Biochemist: The target is an acylphosphatase from an Erysipelotrichaceae bacterium, possibly one domain of it: MENNIRYLMIAQGRVQRVGFRNYCRLYALKNNITGSVKNLDNDMVQIEAQGTKENLDKFIKAIKLGNMFIRVDDLSFKKIPLKENEKNFITIY

Our starting binder is an antibody Fv: VH: QVQLVQSGAEVKKPGSSVKVSCKASGGSFSYDRISWVRQAPGQGLEWMGSIIPLFDIANYAQKFQGRVTITADESTSTAYMELSSLRSEDTAVYYCARDRVKRGYHWGQGTLVTVSS VL: DIQMTQSPSSVSASVGDRVTITCRASQGISSWLNWYQQKPGKAPKLLIYAASRLASGVPSRFSGSGSGTDFTLTISSLQPEDFATYYCQQTYNSRTFGQGTKVEIK

A model of the two together, with the target as the first chain:
């Protein structure tokens, strides 16, 4: 019955102070992903992303690709429980 | 500086389980990725899985899914790898390592697990 | 899981030779590929990360290239200390090592 999956993801690499959180928000919007992104104290970035399998695959591909400034050296994730009534992809400080 | 010290060698019978420990010192254990890699005698490296302790994010190689469990105890800075339903082909040296892309692995000393009747 | 296939499985070479080792992934992995060197009785040592970036302290005779599915490690002029087994490893989705390539004295 369920079409959606939710991932908790941890990104490492050149992912802080390079526009990565905004990059995540842009590609989340583009791929109908709801969730959040948060810088951690240890140069990691935490991402929660919810959407269809197909859209999450596109989102993950975009994150792994990066750009001239963003370089994701590692991305690990696991499936977590869905969050009801989530409408946006937000930055958490 | 950061050292990984593994538990000692074990001899096990087929069908049993083994749990190898990997204690970290001198570092930020909870934020590290700790990987487990084994190497059978005369064979190549085989990645089994990893964990990021703070987030309890464990990933496993498909070959070991269902037989391996990787855990961590932040209070003792210790990671564990448990492999069940042991067979003779599981005889290998089991390494834990801090899995840092740019700085190479910081390996534990290895734990020989021998599976024989 | 992403399968990593190295070739050749071994190569016999002399000091000064150019050695080329290839690694192929069963699906696209962008540039998320590392190369390791392992000598008998020792833990593996990182040589190349992100397909082409030289790890700290690694001599410039080592180079990596490729993206997508096909990757190459090149040793431009083999030295005595380079006789070892070499492994590729993908880091795109979890981790997978190739089966290894042994570089031996001819």
């Amino acid at each position: 019955m369920e079409n959606n999956i939710r991932y908790l993801m941890i990104a490492q690499g050149r992912v802080q102070r390079v526009g990565f959180r905004n990059y995540c928000r842009l590609y989340a919007l583009k791929n109908n992903i709801t969730g959040s992104v948060k810088n951690l104290d240890n140069d990691m970035v935490q991402i929660e992303a919810q959407g269809t399998k197909e859209n999450l695959d596109k989102f993950i591909k975009a994150i792994k690709l990066g750009n001239m400034f963003i370089r994701v050296d590692d991305l690990s994730f696991k499936k977590i429980p869905l969050k009801e009534n989530e409408k946006n992809f937000i930055t958490i400080y | 500086q950061v050292q990984l010290v593994q538990s000692g060698a074990e001899v096990k019978k087929p069908g049993s389980s083994v749990k190898v420990s990997c204690k970290a010192s001198g570092g930020s254990f909870s934020y590290d990725r700790i990987s487990w890699v084994r190497q059978a005698p005369g064979q190549g490296l085989e990645w089994m899985g990893s964990i990021i302790p703070l987030f309890d994010i464990a990933n496993y190689a498909q070959k070991f899914q269902g037989r391996v469990t990787i855990t961590a105890d932040e209070s003792t800075s210790t990671a564990y790898m448990e492999l069940s339903s042991l067979r003779s082909e599981d005889t290998a040296v089991y390494y834990c390592a801090r899995d840092r892309v740019k700085r190479g692995y910081h390996w534990g000393q290895g734990t020989l697990v021998t599976v024989s009747s | 899981d992403i399968q990593m296939t190295q070739s050749p499985s071994s190569v016999s070479a002399s000091v000064g030779d150019r050695v080329t080792i290839t690694c192929r992934a069963s699906q696209g992995i962008s540039s998320w590929l590392n190369w390791y060197q392992q000598k008998p009785g020792k833990a593996p040592k990182l040589l190349i990360y992100a397909a082409s970036r030289l790890a700290s302290g690694v001599p410039s005779r080592f180079s990596g290239s490729g993206s997508g599915t096909d990757f190459t490690l090149t040793i431009s002029s083999l030295q005595p200390e380079d006789f070892a087994t070499y492994y590729c490893q993908q880091t795109y989705n979890s981790r997978t090592f190739g089966q290894g390539t042994k570089v031996e004295i001819k």

Which site are we considering?

Structural biologist: A stretch of strands, including L8, I10, Q12, M44 and R71 through K78, with loop residue N42 and helix residues K61, K64 and L65. Numbering runs sequentially along each chain. Antibody residues are labelled heavy or light, and the rest are the target's. Every structure and binding effect here is a model's prediction, not a measurement.

Biochemist: The start is our reference, and it has no reliable pose to read contacts from. How does light N93R, in CDR-L3, compare in affinity?

Structural biologist: It is predicted to fall short. The pose stays uncertain, so contacts offer no explanation.

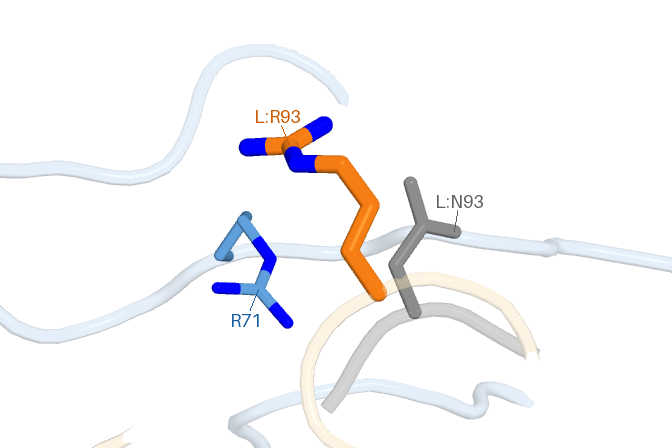
Light N93R near target R71, with the old binder overlaid on the new pose, the old side chain gray, the new one orange and target residues blue. Dashes in these pictures mark polar contacts in a single prediction; the description keeps to bonds found in a majority of the models.

Biochemist: Would light Y92L, next door, make the reference bind any differently?

Structural biologist: Yes, more weakly in the model. Neither the ring nor its aliphatic replacement has dependable contacts.

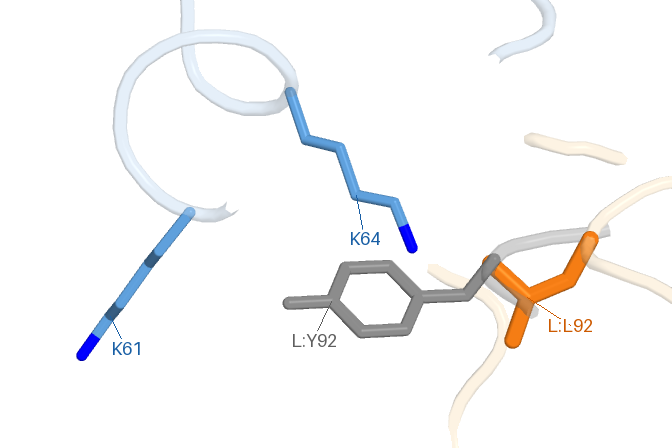
Light Y92L near target K61 and K64.

Biochemist: Could heavy Y31S, in CDR-H1, boost binding?

Structural biologist: No, it is predicted to reduce it. With the smaller side chain the placement remains unresolved, as does the cause.

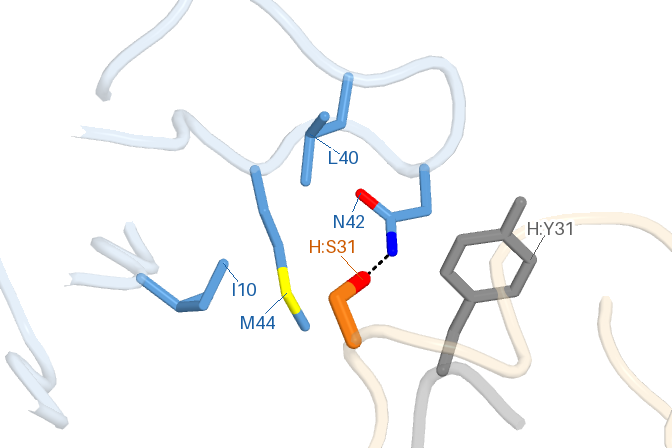
Heavy Y31S near target I10, L40, N42 and M44.

Biochemist: Heavy D99, in CDR-H3, likewise has no known partner. How does heavy D99Y compare?

Structural biologist: It is predicted to outperform the reference by a wide margin, and replaces it. A credible pose emerges, with the tyrosine against Q12. The ring may supply useful packing, and removing a negative charge may help at a site containing D73 and D74.

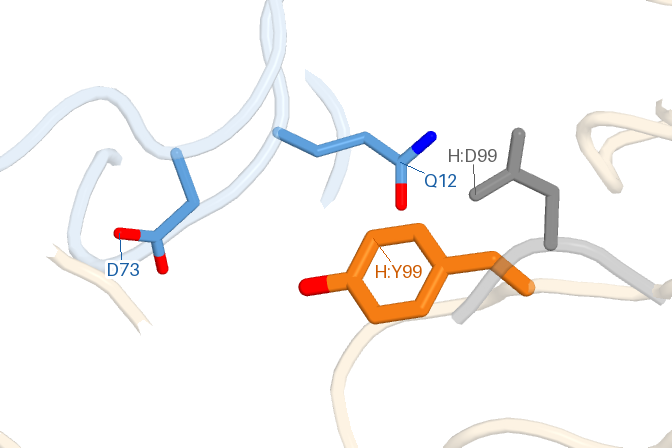
Heavy D99Y near target Q12 and D73.

Biochemist: Light W32, in CDR-L1, now hydrogen-bonds to the K64 backbone and rests against K64, V72, D73 and D74. Would light W32Y change binding?

Structural biologist: Yes, the model has it binding more weakly. Tyrosine keeps the hydrogen bond and adds one to the V72 backbone, but no longer packs against D73 or D74. The broader indole probably matters more than the extra bond.

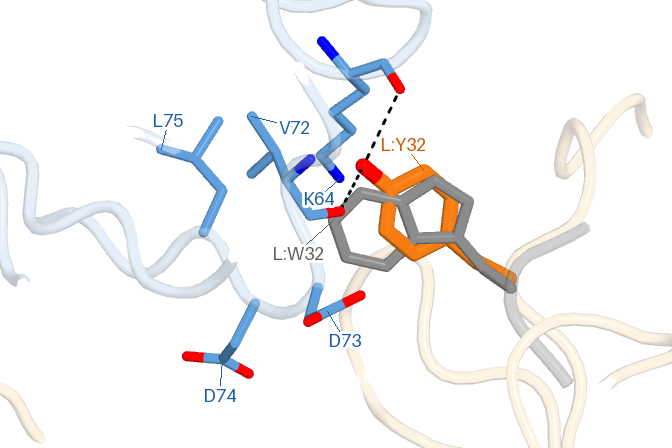
Light W32Y near target K64 and V72 through L75.

Biochemist: Light R53, in CDR-L2, lies against R71, positive beside positive. Could light W32Y/R53S boost binding?

Structural biologist: No, the prediction is a reduction. Serine removes the like charge but hardly reaches R71. The tyrosine makes both backbone bonds and touches D73 but misses D74, while heavy I52 picks up I10. Any electrostatic relief apparently fails to offset the lost packing.

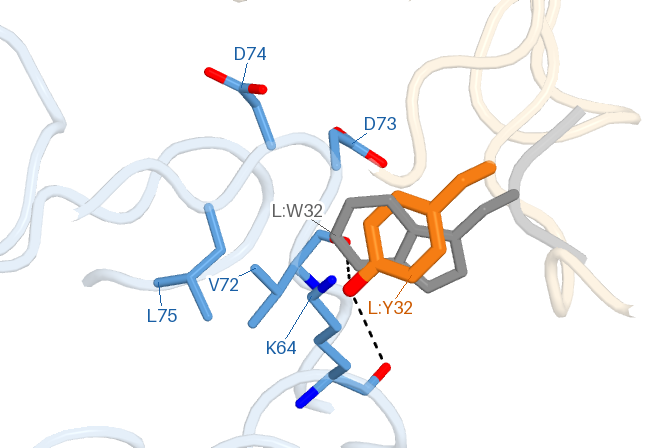
Light W32Y near target K64 and V72 through L75.

Biochemist: Light Y92 lies against K64 and hydrogen-bonds to it through its own backbone. How does light R53T/Y92L, which also replaces the arginine beside R71, compare?

Structural biologist: It is predicted to fall far short, and the pose becomes unreliable. Losing the ring against K64 may contribute, since light Y92L was also unfavorable alone, but I cannot divide the blame.

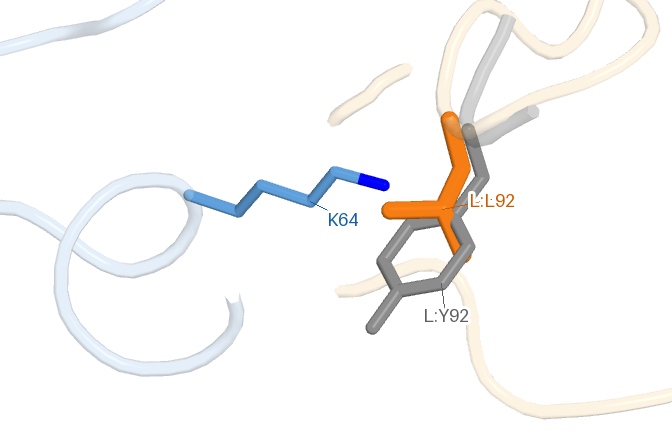
Light Y92L near target K64.

Biochemist: Heavy V101, in CDR-H3, sits against Q12. Would heavy V101Q bind differently?

Structural biologist: Yes, more weakly by prediction. Glutamine shifts to G13, touching it and hydrogen-bonding to its backbone. That bond may not repay the loss of compact packing at Q12 and the cost of stripping water from an amide.

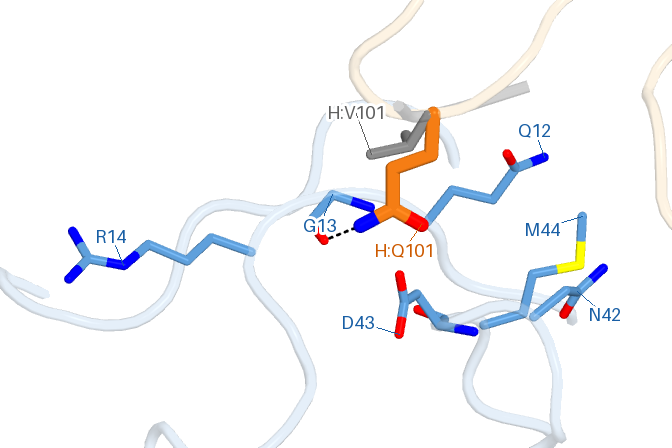
Heavy V101Q near target Q12, G13, R14 and N42 through M44.

Biochemist: In CDR-H2, heavy F55 covers L8, I10 and L40, with a backbone hydrogen bond to K78. Heavy I57 touches I10, S76, F77 and K78. Could heavy F55L/I57F boost binding?

Structural biologist: No, predicted binding drops sharply, and no trustworthy pose remains. Both replacements are hydrophobic, so the patch probably depends on shape too, though either mutation could be responsible.

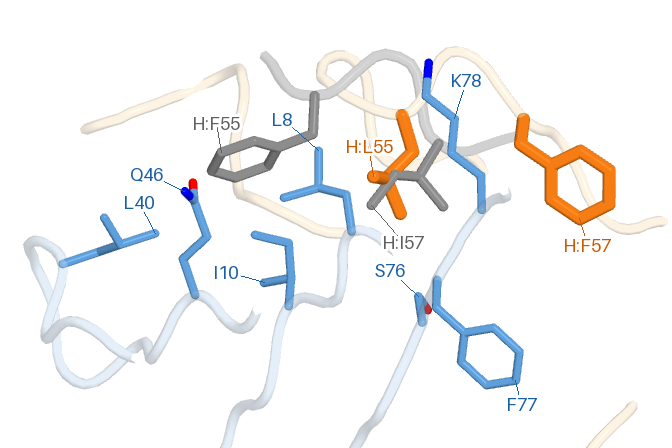
Heavy F55L/I57F near target L8, I10, L40, Q46 and S76 through K78.

Biochemist: Light S30, in CDR-L1, makes no consistent contact. How does light S30L compare?

Structural biologist: It outperforms the reference in the model and takes its place. Leucine reaches K61, K64 and L65 on the helix. Lysines have long hydrocarbon stems, which together with L65 likely offer a nonpolar surface that serine cannot cover.

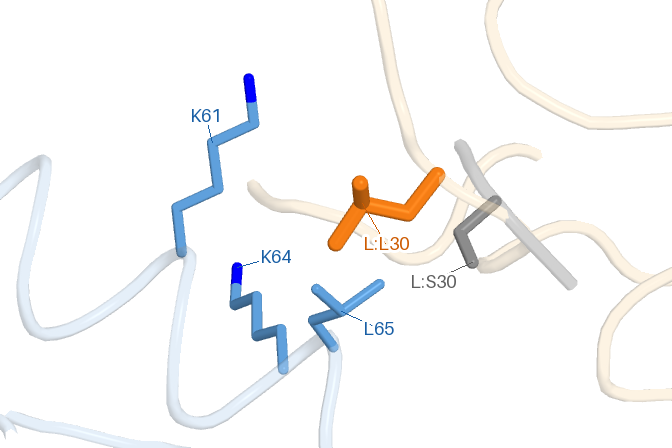
Light S30L near target K61, K64 and L65.

Biochemist: Heavy I52, in CDR-H2, only grazes D74 and S76, while light R95, in CDR-L3, forms a salt bridge with D74. Would heavy I52L/light R95Y bind differently?

Structural biologist: Yes, more strongly by prediction, and both mutations join the reference. The leucine settles against I10 and S76, while the tyrosine merely brushes D74 and L75. Heavy F55 trades L40 for L8, heavy D56 loses its backbone bond to K78, and light R53 stops packing against R71. Better fit on the strands may outweigh the lost salt bridge, but neither mutation is tested alone.

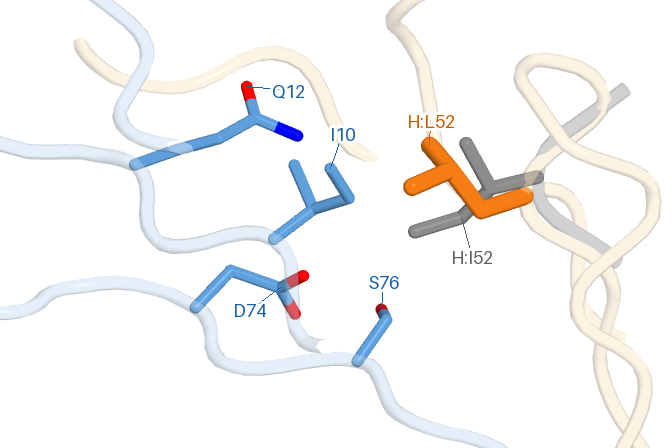
Heavy I52L near target I10, Q12, D74 and S76.

Biochemist: Light W32 still spans K64 and V72 through D74. Could light W32Y boost binding in this new background?

Structural biologist: No, it is expected to reduce it. Tyrosine bonds to the K64 and V72 backbones but packs only against K64. Although heavy N59 gains a hydrogen bond to the F77 backbone, the reduced coverage again seems decisive.

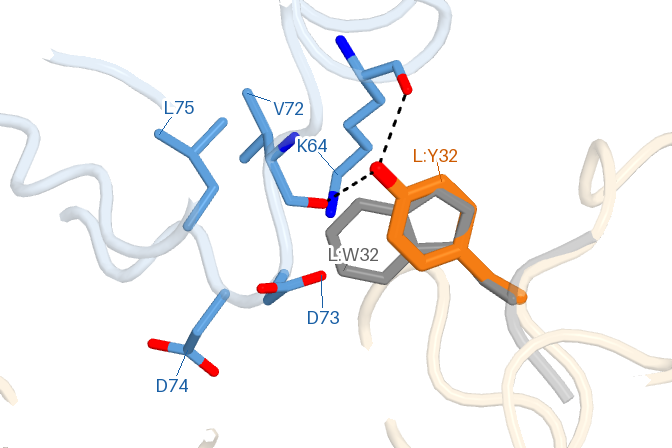
Light W32Y near target K64 and V72 through L75.

Biochemist: Light L30 touches K61, K64 and L65. How does light L30F compare?

Structural biologist: It is predicted to fall short. Phenylalanine meets the same residues, and light Y95 gains a hydrogen bond to D74, so the contacts do not explain it. Perhaps a rigid ring fits this helix less comfortably than leucine.

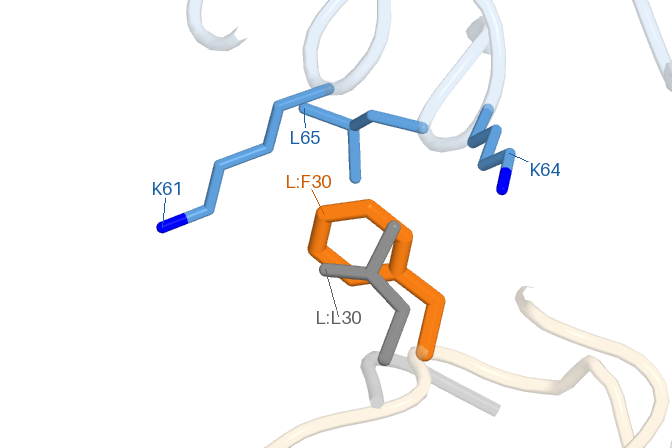
Light L30F near target K61, K64 and L65.

Biochemist: Heavy R100, in CDR-H3, has no stable partner, and light W32 retains its contacts. Would heavy R100H/light W32Y bind differently?

Structural biologist: Yes, modelled binding is weaker. Histidine finds no partner either, and the tyrosine repeats its two backbone bonds while packing only against K64. Heavy F55 regains L40, and heavy D56 its bond to K78. Losing tryptophan could account for the result, leaving the histidine's effect unknown.

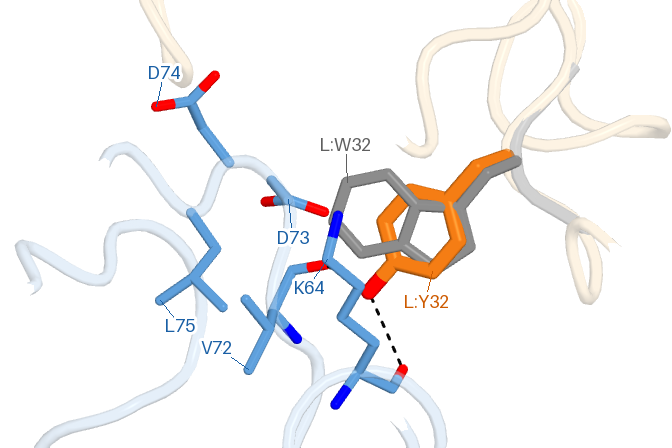
Light W32Y near target K64 and V72 through L75.

Biochemist: Light S94, in CDR-L3, makes no lasting contact. Could light S94L boost binding?

Structural biologist: No, the model expects a reduction. Leucine also fails to engage the target. Heavy L52 loses S76, heavy F55 exchanges L8 for L40, and heavy D56 bonds to K78. The added bulk may shift the interface without contributing any packing itself.

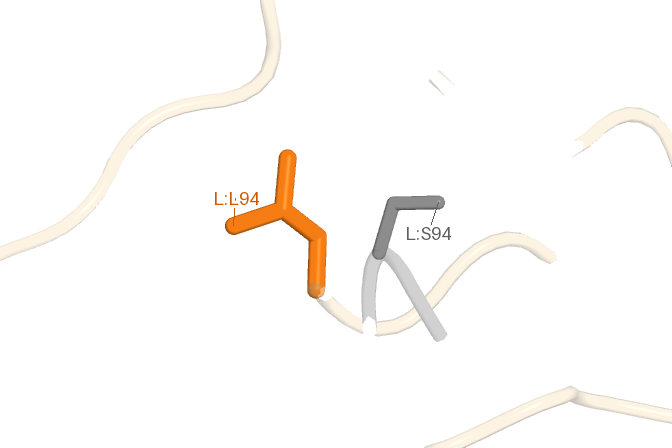
Light S94L, with no target residue close enough to draw.

Biochemist: Heavy L54, in CDR-H2, rests on M44. How does heavy L54Y compare?

Structural biologist: Its predicted affinity falls short. Tyrosine makes no steady contact, and heavy Y31 loses its hydrogen bonds to Q12 and N42 and its packing against N42. Heavy F55 picks up L40 and M44, and heavy D56 bonds to K78. The larger ring probably fits poorly, unsettling the neighboring loop.

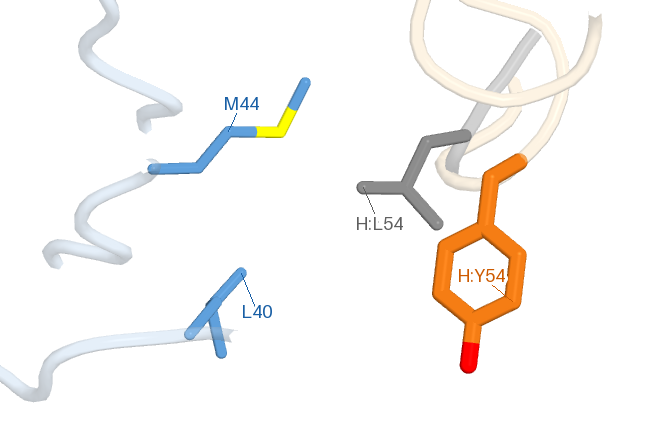
Heavy L54Y near target L40 and M44.

Biochemist: Light A55, in CDR-L2, has no regular contact, while light W32 still reaches from K64 to D74. Would light W32Y/A55Y bind differently?

Structural biologist: Yes, more weakly in the prediction. Light Y55 finds no steady partner, and light Y32 again makes both backbone bonds but packs only against K64. Heavy D56 recovers its bond to K78. The missing indole is the likeliest cause, though the pair cannot establish that.

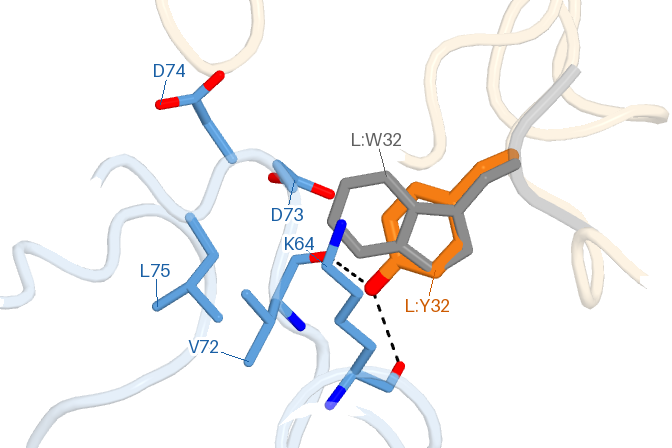
Light W32Y near target K64 and V72 through L75.

Biochemist: Which candidate is best overall?

Structural biologist: The one with heavy I52L/D99Y and light S30L/R95Y. It has a confident modelled interface and is predicted to bind far better than the start: VH: QVQLVQSGAEVKKPGSSVKVSCKASGGSFSYDRISWVRQAPGQGLEWMGSILPLFDIANYAQKFQGRVTITADESTSTAYMELSSLRSEDTAVYYCARYRVKRGYHWGQGTLVTVSS VL: DIQMTQSPSSVSASVGDRVTITCRASQGILSWLNWYQQKPGKAPKLLIYAASRLASGVPSRFSGSGSGTDFTLTISSLQPEDFATYYCQQTYNSYTFGQGTKVEIK

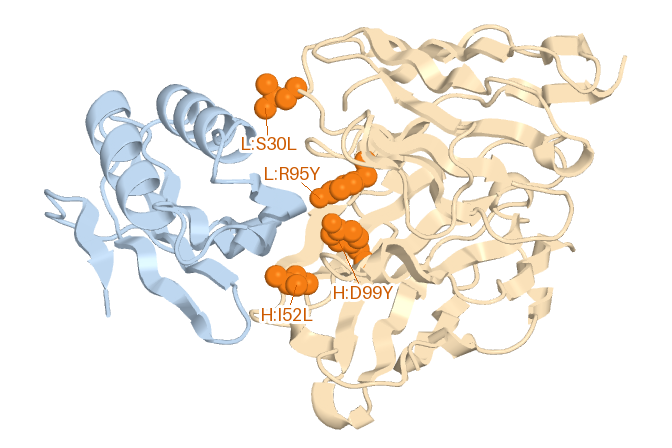
The final complex, with the target pale blue, the binder pale orange and side chains that differ from the start as orange spheres.

Biochemist: What does this target want from a binder?

Structural biologist: On the strands, the predictions favor well-fitted hydrophobic side chains: heavy L52 against I10 and S76, heavy L54 on M44, the heavy F55 ring over L8 and I10, and heavy I57 along S76 through K78. Small, nonpolar heavy V101 meets Q12 and D73. Heavy Y31 supplies hydrogen bonds to Q12 and N42, and heavy R33 a salt bridge to D74. Tyrosine is strongly favored over aspartate at heavy 99, although it is not among the final model's main contacts, so its role may be partly indirect.

At the helix, they favor leucine at light 30, tyrosine at light 92 against K64, and tryptophan at light 32 to bridge from K64 to the strand. Light R53 remains near the like-charged R71, but its replacement is never tested alone.

They argue against shrinking that tryptophan, replacing the leucines at light 30 or heavy 54 with rings, reshaping heavy 55 and 57 together, adding bulk that reaches nothing, and giving up packing for an extra hydrogen bond.